# Side-chain changes in a minibinder against a Listeria glycosyltransferase

The target was a glycosyltransferase family 4 protein from *Listeria aquatica*, possibly a single domain of it.

Target sequence: MFILCVVSKKKVVQLRLIGPIDEGLKKTLQNYSITHGIDQQIQFLGRLGYREIWEELRQTDLGLCLLHPVPNYVESLPTKFFEYMAAGVPIVASNFPLWEEFFAINHVGLTCSPYQIEQLAGELAEIIETDDLLKFWANEGRRRFLEDYCWEQEEAKLIAFYKEVSVK

The starting design was a 75-residue helical minibinder: SKNNKPLFELVAKLLAFPFLDEMSEEDRAALFDFLEENGIDGFEYAEWYEEKGEFSASEWKEAVEQYLKEKEAAQ

Co-folded model of the target and the binder:
Amino acid sequence: MFILCVVSKKKVVQLRLIGPIDEGLKKTLQNYSITHGIDQQIQFLGRLGYREIWEELRQTDLGLCLLHPVPNYVESLPTKFFEYMAAGVPIVASNFPLWEEFFAINHVGLTCSPYQIEQLAGELAEIIETDDLLKFWANEGRRRFLEDYCWEQEEAKLIAFYKEVSVK
Amino acid sequence: SKNNKPLFELVAKLLAFPFLDEMSEEDRAALFDFLEENGIDGFEYAEWYEEKGEFSASEWKEAVEQYLKEKEAAQ
């Protein structure tokens, strides 16, 4: 599984792929991109450190988490959602029931069927050009992260525990 | 200056390989080696595989052999 980040620059979309990727799959993608004249719009960044991933996210206009349903994906929320939210990156993700509920509550983007390929491509092309909606989801994602999901809430619990133990 | 729709068609076609998530890294590497060695386009194979719907991820060797038989029969 690899991380997909989309960066929009003046209506030209760049696809940035972060993480390890099967060499055969990479070759297939590169050949397709050359054949269709989009090879300059795809970047394979390989494995990046946390700081480098964060810098890429800060420049990203739309983050993708498009997966087919397998048991371990559909039963949990991916950590990528929280990374996207913290960076103010709107999300397009698979329409798994748990993920749909998360999006309905937090207003962080769209869920789409991973099985309707032509429809999915059309929706992505439309949404990347909707600046007001992308800004709304970005702002909501960052707000929701800071209010409800931020590590500071977990840190506060740890600090309170330490204070409790020390008073003894 | 660039048409973004073909880029998102590529993104959508990445989902044509869902069976890869159920394969081991060794089997995925062997599959792609086989596709390359036989001059098989990865997206053409993936679209055929999904349309067939007859093979599990563990049956990938049987699937590629069937694909080759069908491509040869169509010549």
């Amino acid at each position: 599984m690899f991380i997909l980040c989309v960066v929009s620059k003046k209506k030209v979309v760049q696809l940035r792929l972060i993480g390890p990727i099967d060499e055969g799959l990479k070759k297939t993608l590169q050949n397709y991109s050359i054949t269709h004249g989009i090879d300059q719009q795809i970047q394979f960044l390989g494995r990046l450190g946390y700081r480098e991933i964060w810098e890429e996210l800060r420049q990203t206009d739309l983050g993708l988490c498009l997966l087919h349903p397998v048991p371990n994906y559909v039963e949990s929320l991916p950590t990528k959602f929280f990374e996207y939210m913290a960076a103010g990156v709107p999300i397009v993700a698979s329409n798994f029931p748990l993920w749909e509920e998360f999006f309905a509550i937090n207003h962080v983007g769209l869920t789409c069927s991973p099985y309707q390929i032509e429809q999915l491509a059309g929706e992505l092309a439309e949404i990347i050009e909707t600046d007001d909606l992308l800004k709304f989801w970005a702002n909501e994602g960052r707000r929701r992260f800071l209010e409800d999901y931020c590590w500071e809430q977990e840190e506060a619990k740890l600090i309170a525990f330490y204070k409790e133990v020390s008073v003894k | 200056s660039k048409n973004n729709k073909p880029l998102f068609e590529l993104v959508a076609k990445l989902l044509a390989f869902p069976f890869l998530d159920e394969m081991s890294e060794e089997d995925r590497a062997a599959l792609f080696d086989f596709l390359e060695e036989n001059g098989i386009d990865g997206f053409e194979y993936a679209e055929w595989y999904e349309e067939k719907g007859e093979f599990s991820a563990s049956e990938w060797k049987e699937a590629v052999e069937q694909y080759l038989k069908e491509k040869e029969a169509a010549q």

The site comprised the target's strand residues Val13 and Leu15, a helical stretch from Gly24 to Tyr32, another from Ile117 to Ile128, and loop residues including Asp22 and His68. The binder laid its first helix across this surface, with further contacts from its second and third. All structures and outcomes described here were predicted computationally, and none was tested by experiment. In each round a script made one change to the incumbent, the best design up to that point.

## The hydrophobic face of the first helix

Round 1 put glutamate in place of the binder's Phe8, whose ring lay among the target's Val13, Ala121, Leu124, Ala125 and Ile128. Computed binding went down, and the starting design remained the incumbent. Of those partners, the glutamate reached only the alanines. This nonpolar hollow probably needed a large hydrophobic group, and it offered a carboxylate little in return for shedding its water.

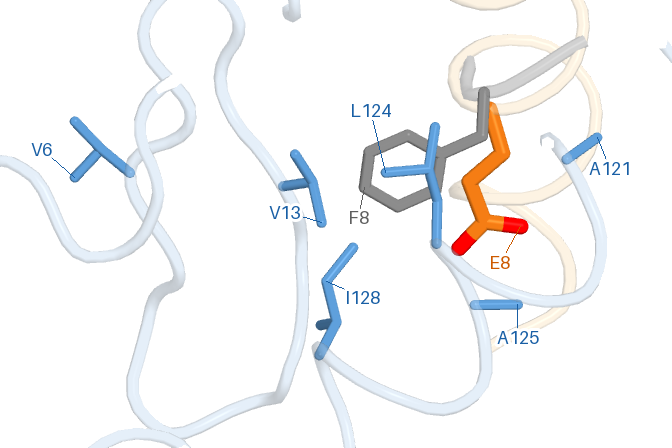
Glutamate in place of Phe8 near the target's Val13, Ala121, Leu124 and Ile128, with the old side chain gray, the new one orange and target residues blue. In every panel, a dashed line is a polar contact in that particular model; the text counts only contacts that most of the models share.

In round 2, glutamine was tried in place of the binder's Leu10, which touched the target's Leu29, Tyr32, Ile38 and Ile42. The predicted loss was large, and leucine stayed. The glutamine formed a hydrogen bond to the backbone of Leu29 and still met Tyr32 and Ile42, but lost Ile38. The bond apparently could not repay the cost of placing a polar amide in an oily groove.

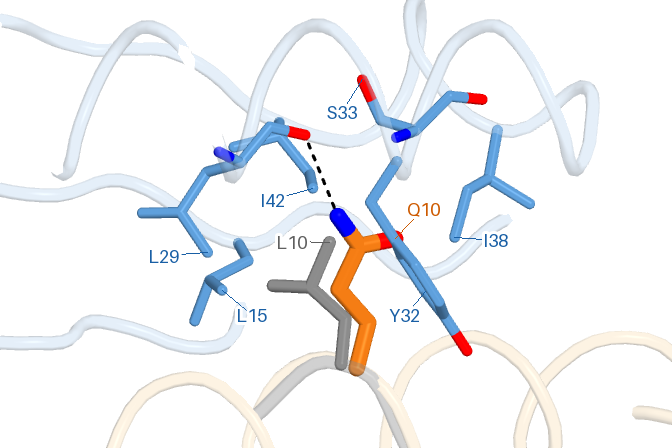
Glutamine in place of Leu10, with the target's Leu29, Tyr32, Ile38 and Ile42.

## The margins near Ile117 and His68

Round 3 introduced serine in place of Ala16, a first-helix residue with no consistent target contact. The modelled interface improved, and this design became the incumbent. The serine only grazed the target's Ile117. Elsewhere, the binder's Val11, Ala12 and Leu15 gained contacts with the target's Leu64, Leu120 and Leu67, respectively, while the binder's Leu7 lost the target's Ile38. The benefit may therefore have come from a small resettling of the helix.

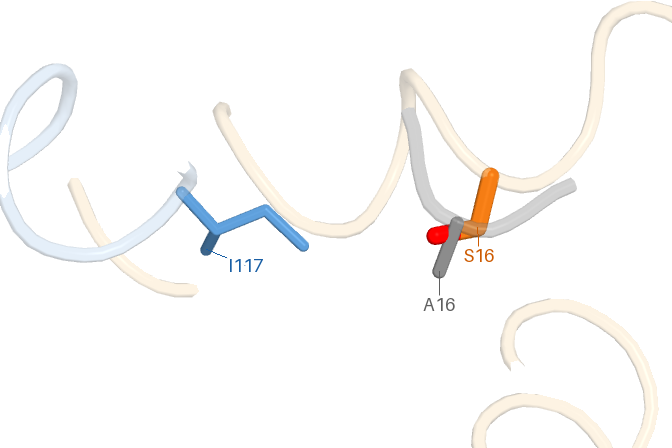
Serine in place of Ala16, beside the target's Ile117.

Round 4 placed asparagine at the position of Glu50, on the binder's third helix, which had only brushed the target's His68. The variant was superior by the score and was carried forward, with Ser16, as the incumbent. The asparagine made no lasting contact with the target. The change removed a negative charge from an acidic binder, but the contacts did not explain the gain.

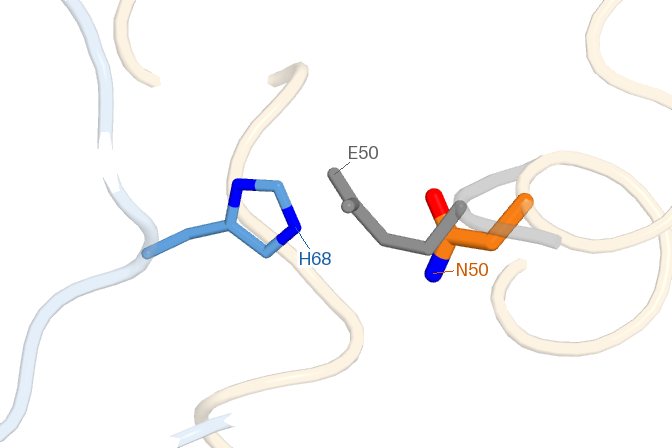
Asparagine in place of Glu50, with the target's His68.

## Around the target helix from Gly24 to Tyr32

Tyrosine in place of the binder's Lys13, which rested against the target's Tyr32, was the change in round 5. The design was predicted to bind much more weakly and was set aside. The new ring touched the target's Ile117 instead of Tyr32. Lysine offers a flexible chain with a positive tip that can remain in water, and a rigid, neutral ring was presumably a poor substitute.

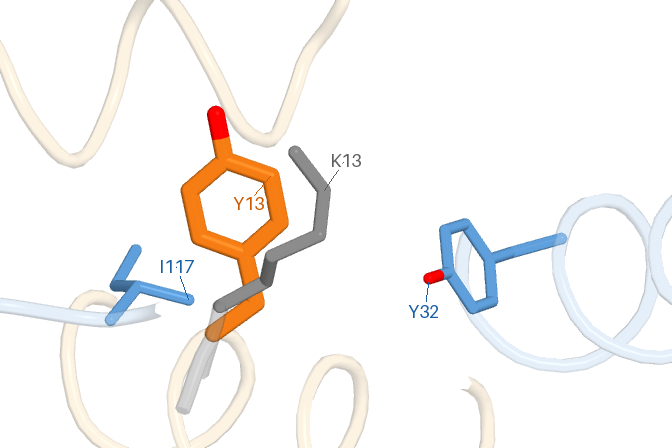
Tyrosine in place of Lys13, with the target's Tyr32 and Ile117.

Round 6 moved to the second helix, with leucine in place of Phe32, whose ring covered the target's Gly24 and Leu25. Computed binding fell sharply, leaving the incumbent unchanged. The leucine kept both partners and also touched the target's Asp22, so no missing partner accounted for the result. Glycine leaves a flat patch on a helix, which a planar ring may cover better than a branched side chain.

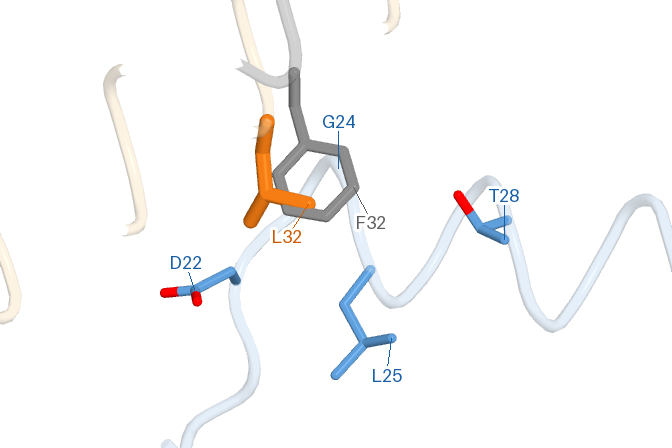
Leucine in place of Phe32, near the target's Asp22, Gly24 and Leu25.

In round 7 the binder's Lys13, the neighbour of the target's Tyr32, gave way to serine. The result was a predicted loss, though smaller than with tyrosine, and lysine was retained. The serine lost Tyr32 and made only glancing contact with the target's Ile117. Because a small side chain also fell short, excess bulk seemed unlikely to be the whole problem at this position.

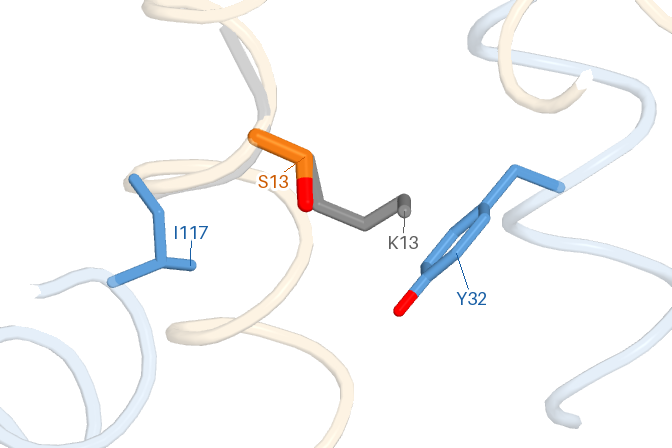
Serine in place of Lys13, with the target's Tyr32 and Ile117.

## The flanks of the first helix

Round 8 tested tyrosine in place of the binder's Glu9, which in the starting design lay against the target's Ala121. This variant was far inferior by the score and was dropped. The model could not place it on the target with confidence, so no new contacts could be trusted and the cause remained unclear.

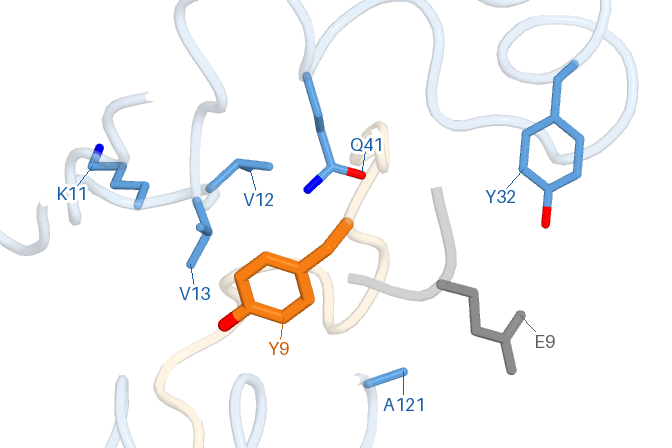
Tyrosine in place of Glu9, with the variant overlaid on the earlier design's pose and the target's Val13, Tyr32 and Ala121 among the residues drawn.

Round 9 brought tryptophan in place of the binder's Asp21, a hydrogen-bond partner of the target's Tyr73. The modelled interface deteriorated badly, and the incumbent stood. The tryptophan lay along the target loop from Leu66 to Pro69 and hydrogen-bonded to the backbone of Leu66, but the link to Tyr73 was gone. The binder's Glu25 also came close to the target's like-charged Asp22. The lost bond and this repulsion plausibly outweighed the added contact.

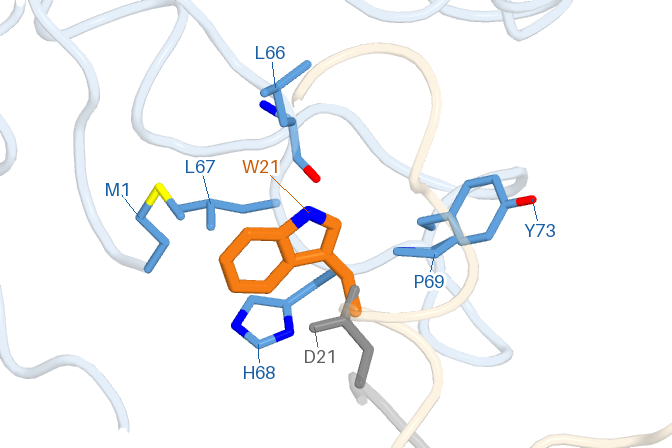
Tryptophan in place of Asp21, with the target's Leu66 to Pro69 and Tyr73.

For round 10, leucine stood in place of the binder's Lys13, beside the target's Tyr32. Computed binding went down steeply, so lysine was kept. The leucine still touched Tyr32, while farther away the binder's Asn4 gained hydrogen bonds to the target's backbone and the binder's Phe8 lost the target's Val7. Contact with Tyr32 was thus insufficient. Taken together, the replacements suggested that lysine's charge or its long, flexible shape mattered.

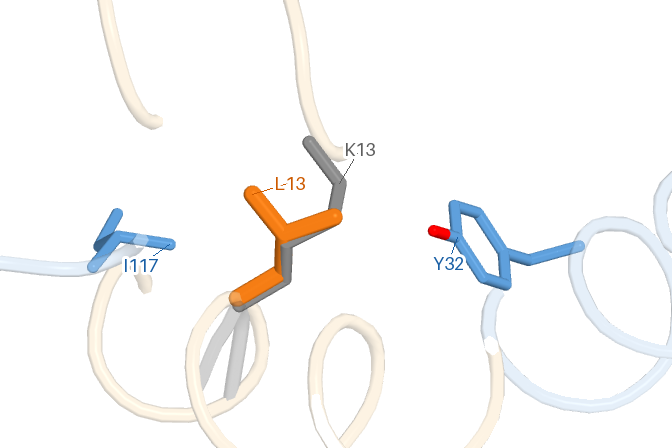
Leucine in place of Lys13, with the target's Tyr32 and Ile117.

## The second and third helices

Round 11 set tyrosine in place of the binder's Phe32, adding a hydroxyl to the ring over the target's Gly24 and Leu25. A large predicted loss followed, and the change was not adopted. Both contacts survived, and the shifts at the binder's Asn4 and Phe8 resembled those of round 10. The contacts gave no clear cause, but the leucine and tyrosine results together suggested a preference for a ring that was both flat and wholly nonpolar.

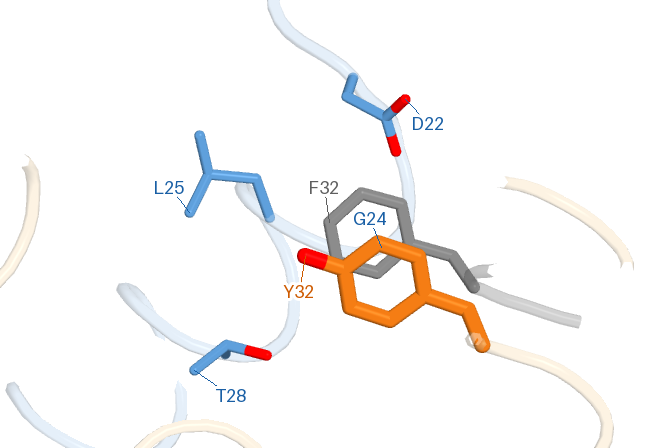
Tyrosine in place of Phe32, near the target's Gly24 and Leu25.

In round 12, tyrosine was substituted for Arg28, a second-helix residue that lay against the target's Asp22 and formed a salt bridge with it. The variant was predicted to bind far more weakly and was discarded. The ring touched Asp22 and the target's Leu25, but a neutral side chain could not form the salt bridge. Losing that charge pair was the likeliest reason.

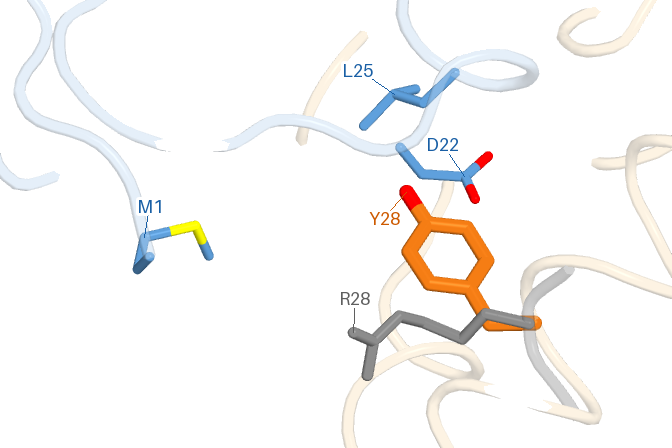
Tyrosine in place of Arg28, with the target's Asp22 and Leu25.

Round 13 examined aspartate in place of Gly42, where the binder's third helix lightly touched the target's Thr28. The design proved greatly inferior by the score, and glycine remained. The aspartate pressed against Thr28 and hydrogen-bonded to it. Even so, the close approach of the helices may have left little room for a side chain, particularly a charged one that needed to stay hydrated.

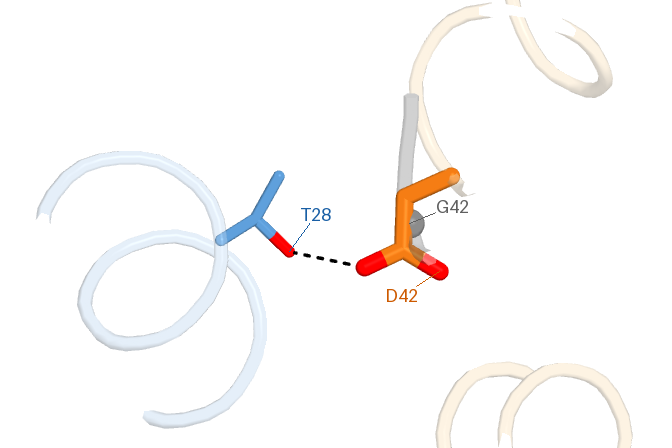
Aspartate in place of Gly42, beside the target's Thr28.

Next along that helix, round 14 used tyrosine in place of Phe43, which in the incumbent contacted the target's Thr28, Leu29 and Tyr32. The modelled interface deteriorated severely, and phenylalanine was retained. The tyrosine met only Tyr32. Its hydroxyl was probably hard to accommodate there and may have drawn the ring away from Thr28 and Leu29.

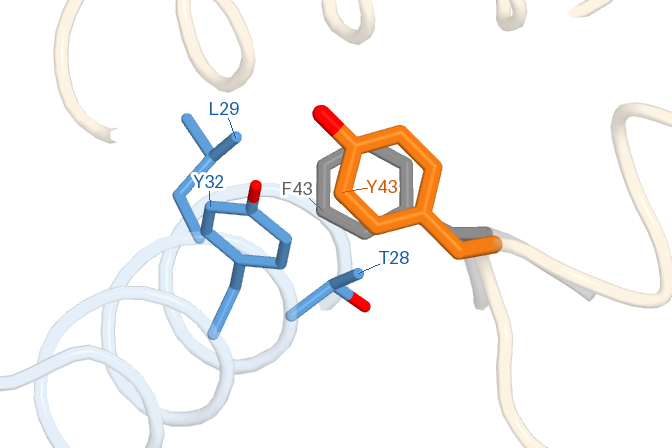
Tyrosine in place of Phe43, with the target's Thr28, Leu29 and Tyr32.

## The two ends of the first helix

Round 15 put serine in place of the binder's Pro18, which sat against the target's His68. Computed binding went up, and Ser18 joined Ser16 and Asn50 in the new incumbent. The serine kept the contact and added a hydrogen bond to the backbone of His68. The binder's Phe17 also gained the target's Thr28, and its Asp21 settled against the target's Tyr73. Proline cannot donate a hydrogen bond and constrains the backbone, so both the new bond and a more relaxed helix may have helped.

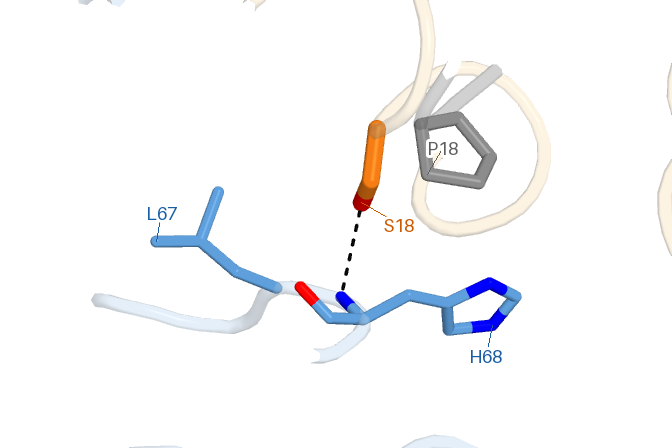
Serine in place of Pro18, near the target's Leu67 and His68.

In round 16 the change was asparagine in place of the binder's Asp21, which touched and hydrogen-bonded to the target's Tyr73. Computed binding was essentially unchanged, and the incumbent was kept. The asparagine preserved both interactions, while the binder's Ser18 gained a contact with the target's Leu67. Alongside the tryptophan result, this suggested that compact size and hydrogen bonding to Tyr73 mattered more than negative charge.

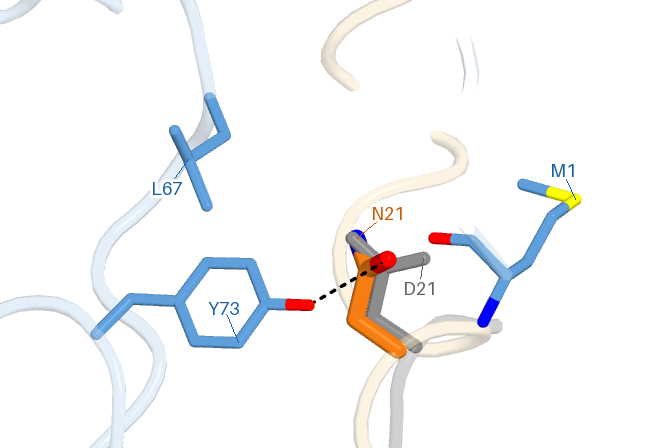
Asparagine in place of Asp21, with the target's Leu67 and Tyr73.

Round 17 tried glycine in place of the binder's Asn4, which lay against the target's Val13. There was no appreciable predicted gain or loss, so asparagine stayed. The glycine only skimmed Val13, implying that the side chain at this end of the helix had contributed little.

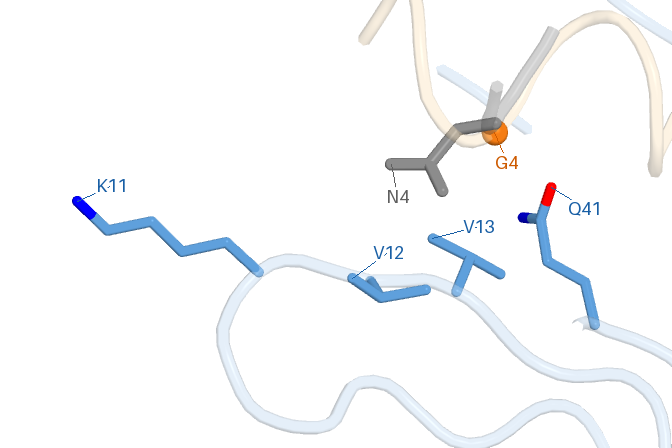
Glycine in place of Asn4, near the target's Val13 and Gln41.

## The resulting design

The best design overall came from round 15 and carried serine in place of Ala16, serine in place of Pro18 and asparagine in place of Glu50. It was far superior to the starting design by the score, and its interface was predicted with confidence.

Final sequence: SKNNKPLFELVAKLLSFSFLDEMSEEDRAALFDFLEENGIDGFEYAEWYNEKGEFSASEWKEAVEQYLKEKEAAQ

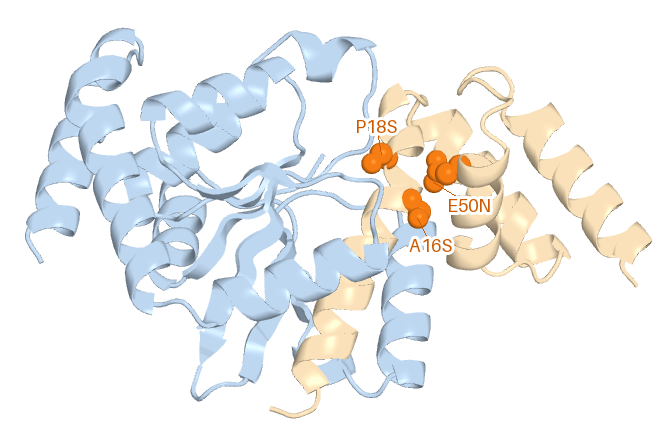
The whole final complex, with the target pale blue, the binder pale orange and the side chains that differ from the start as orange spheres.

## What the target wants from a binder

The predictions favored a hydrophobic face on the binder's first helix, with Phe8 in the hollow around the target's Leu124 and Leu10 beside the target's Tyr32 and Ile38. The binder's Leu7, Val11, Ala12, Leu14, Leu15 and Phe17 extended that face, although they were not varied. On the other helices, phenylalanine was preferred at binder position 32, over the target's Gly24 and Leu25, and at position 43, against the target's Thr28, Leu29 and Tyr32.

Around this core, the models favored particular polar residues on the binder: Arg28 paired with the target's Asp22, Lys13 beside the target's Tyr32, Ser18 bonded to the backbone of the target's His68, and aspartate or asparagine at position 21 facing the target's Tyr73. Serine at binder position 16 and asparagine at 50 were also favored, for less evident reasons, while position 4 tolerated glycine.

The predictions argued against polar replacements for the binder's Phe8 and Leu10, hydroxyls on its Phe32 and Phe43, aspartate in place of its Gly42, and bulky aromatics at its positions 9, 13, 21 and 28. Extra contacts or hydrogen bonds alone did not ensure tighter predicted binding, and every predicted gain came from a modest polar side chain at the rim of the interface.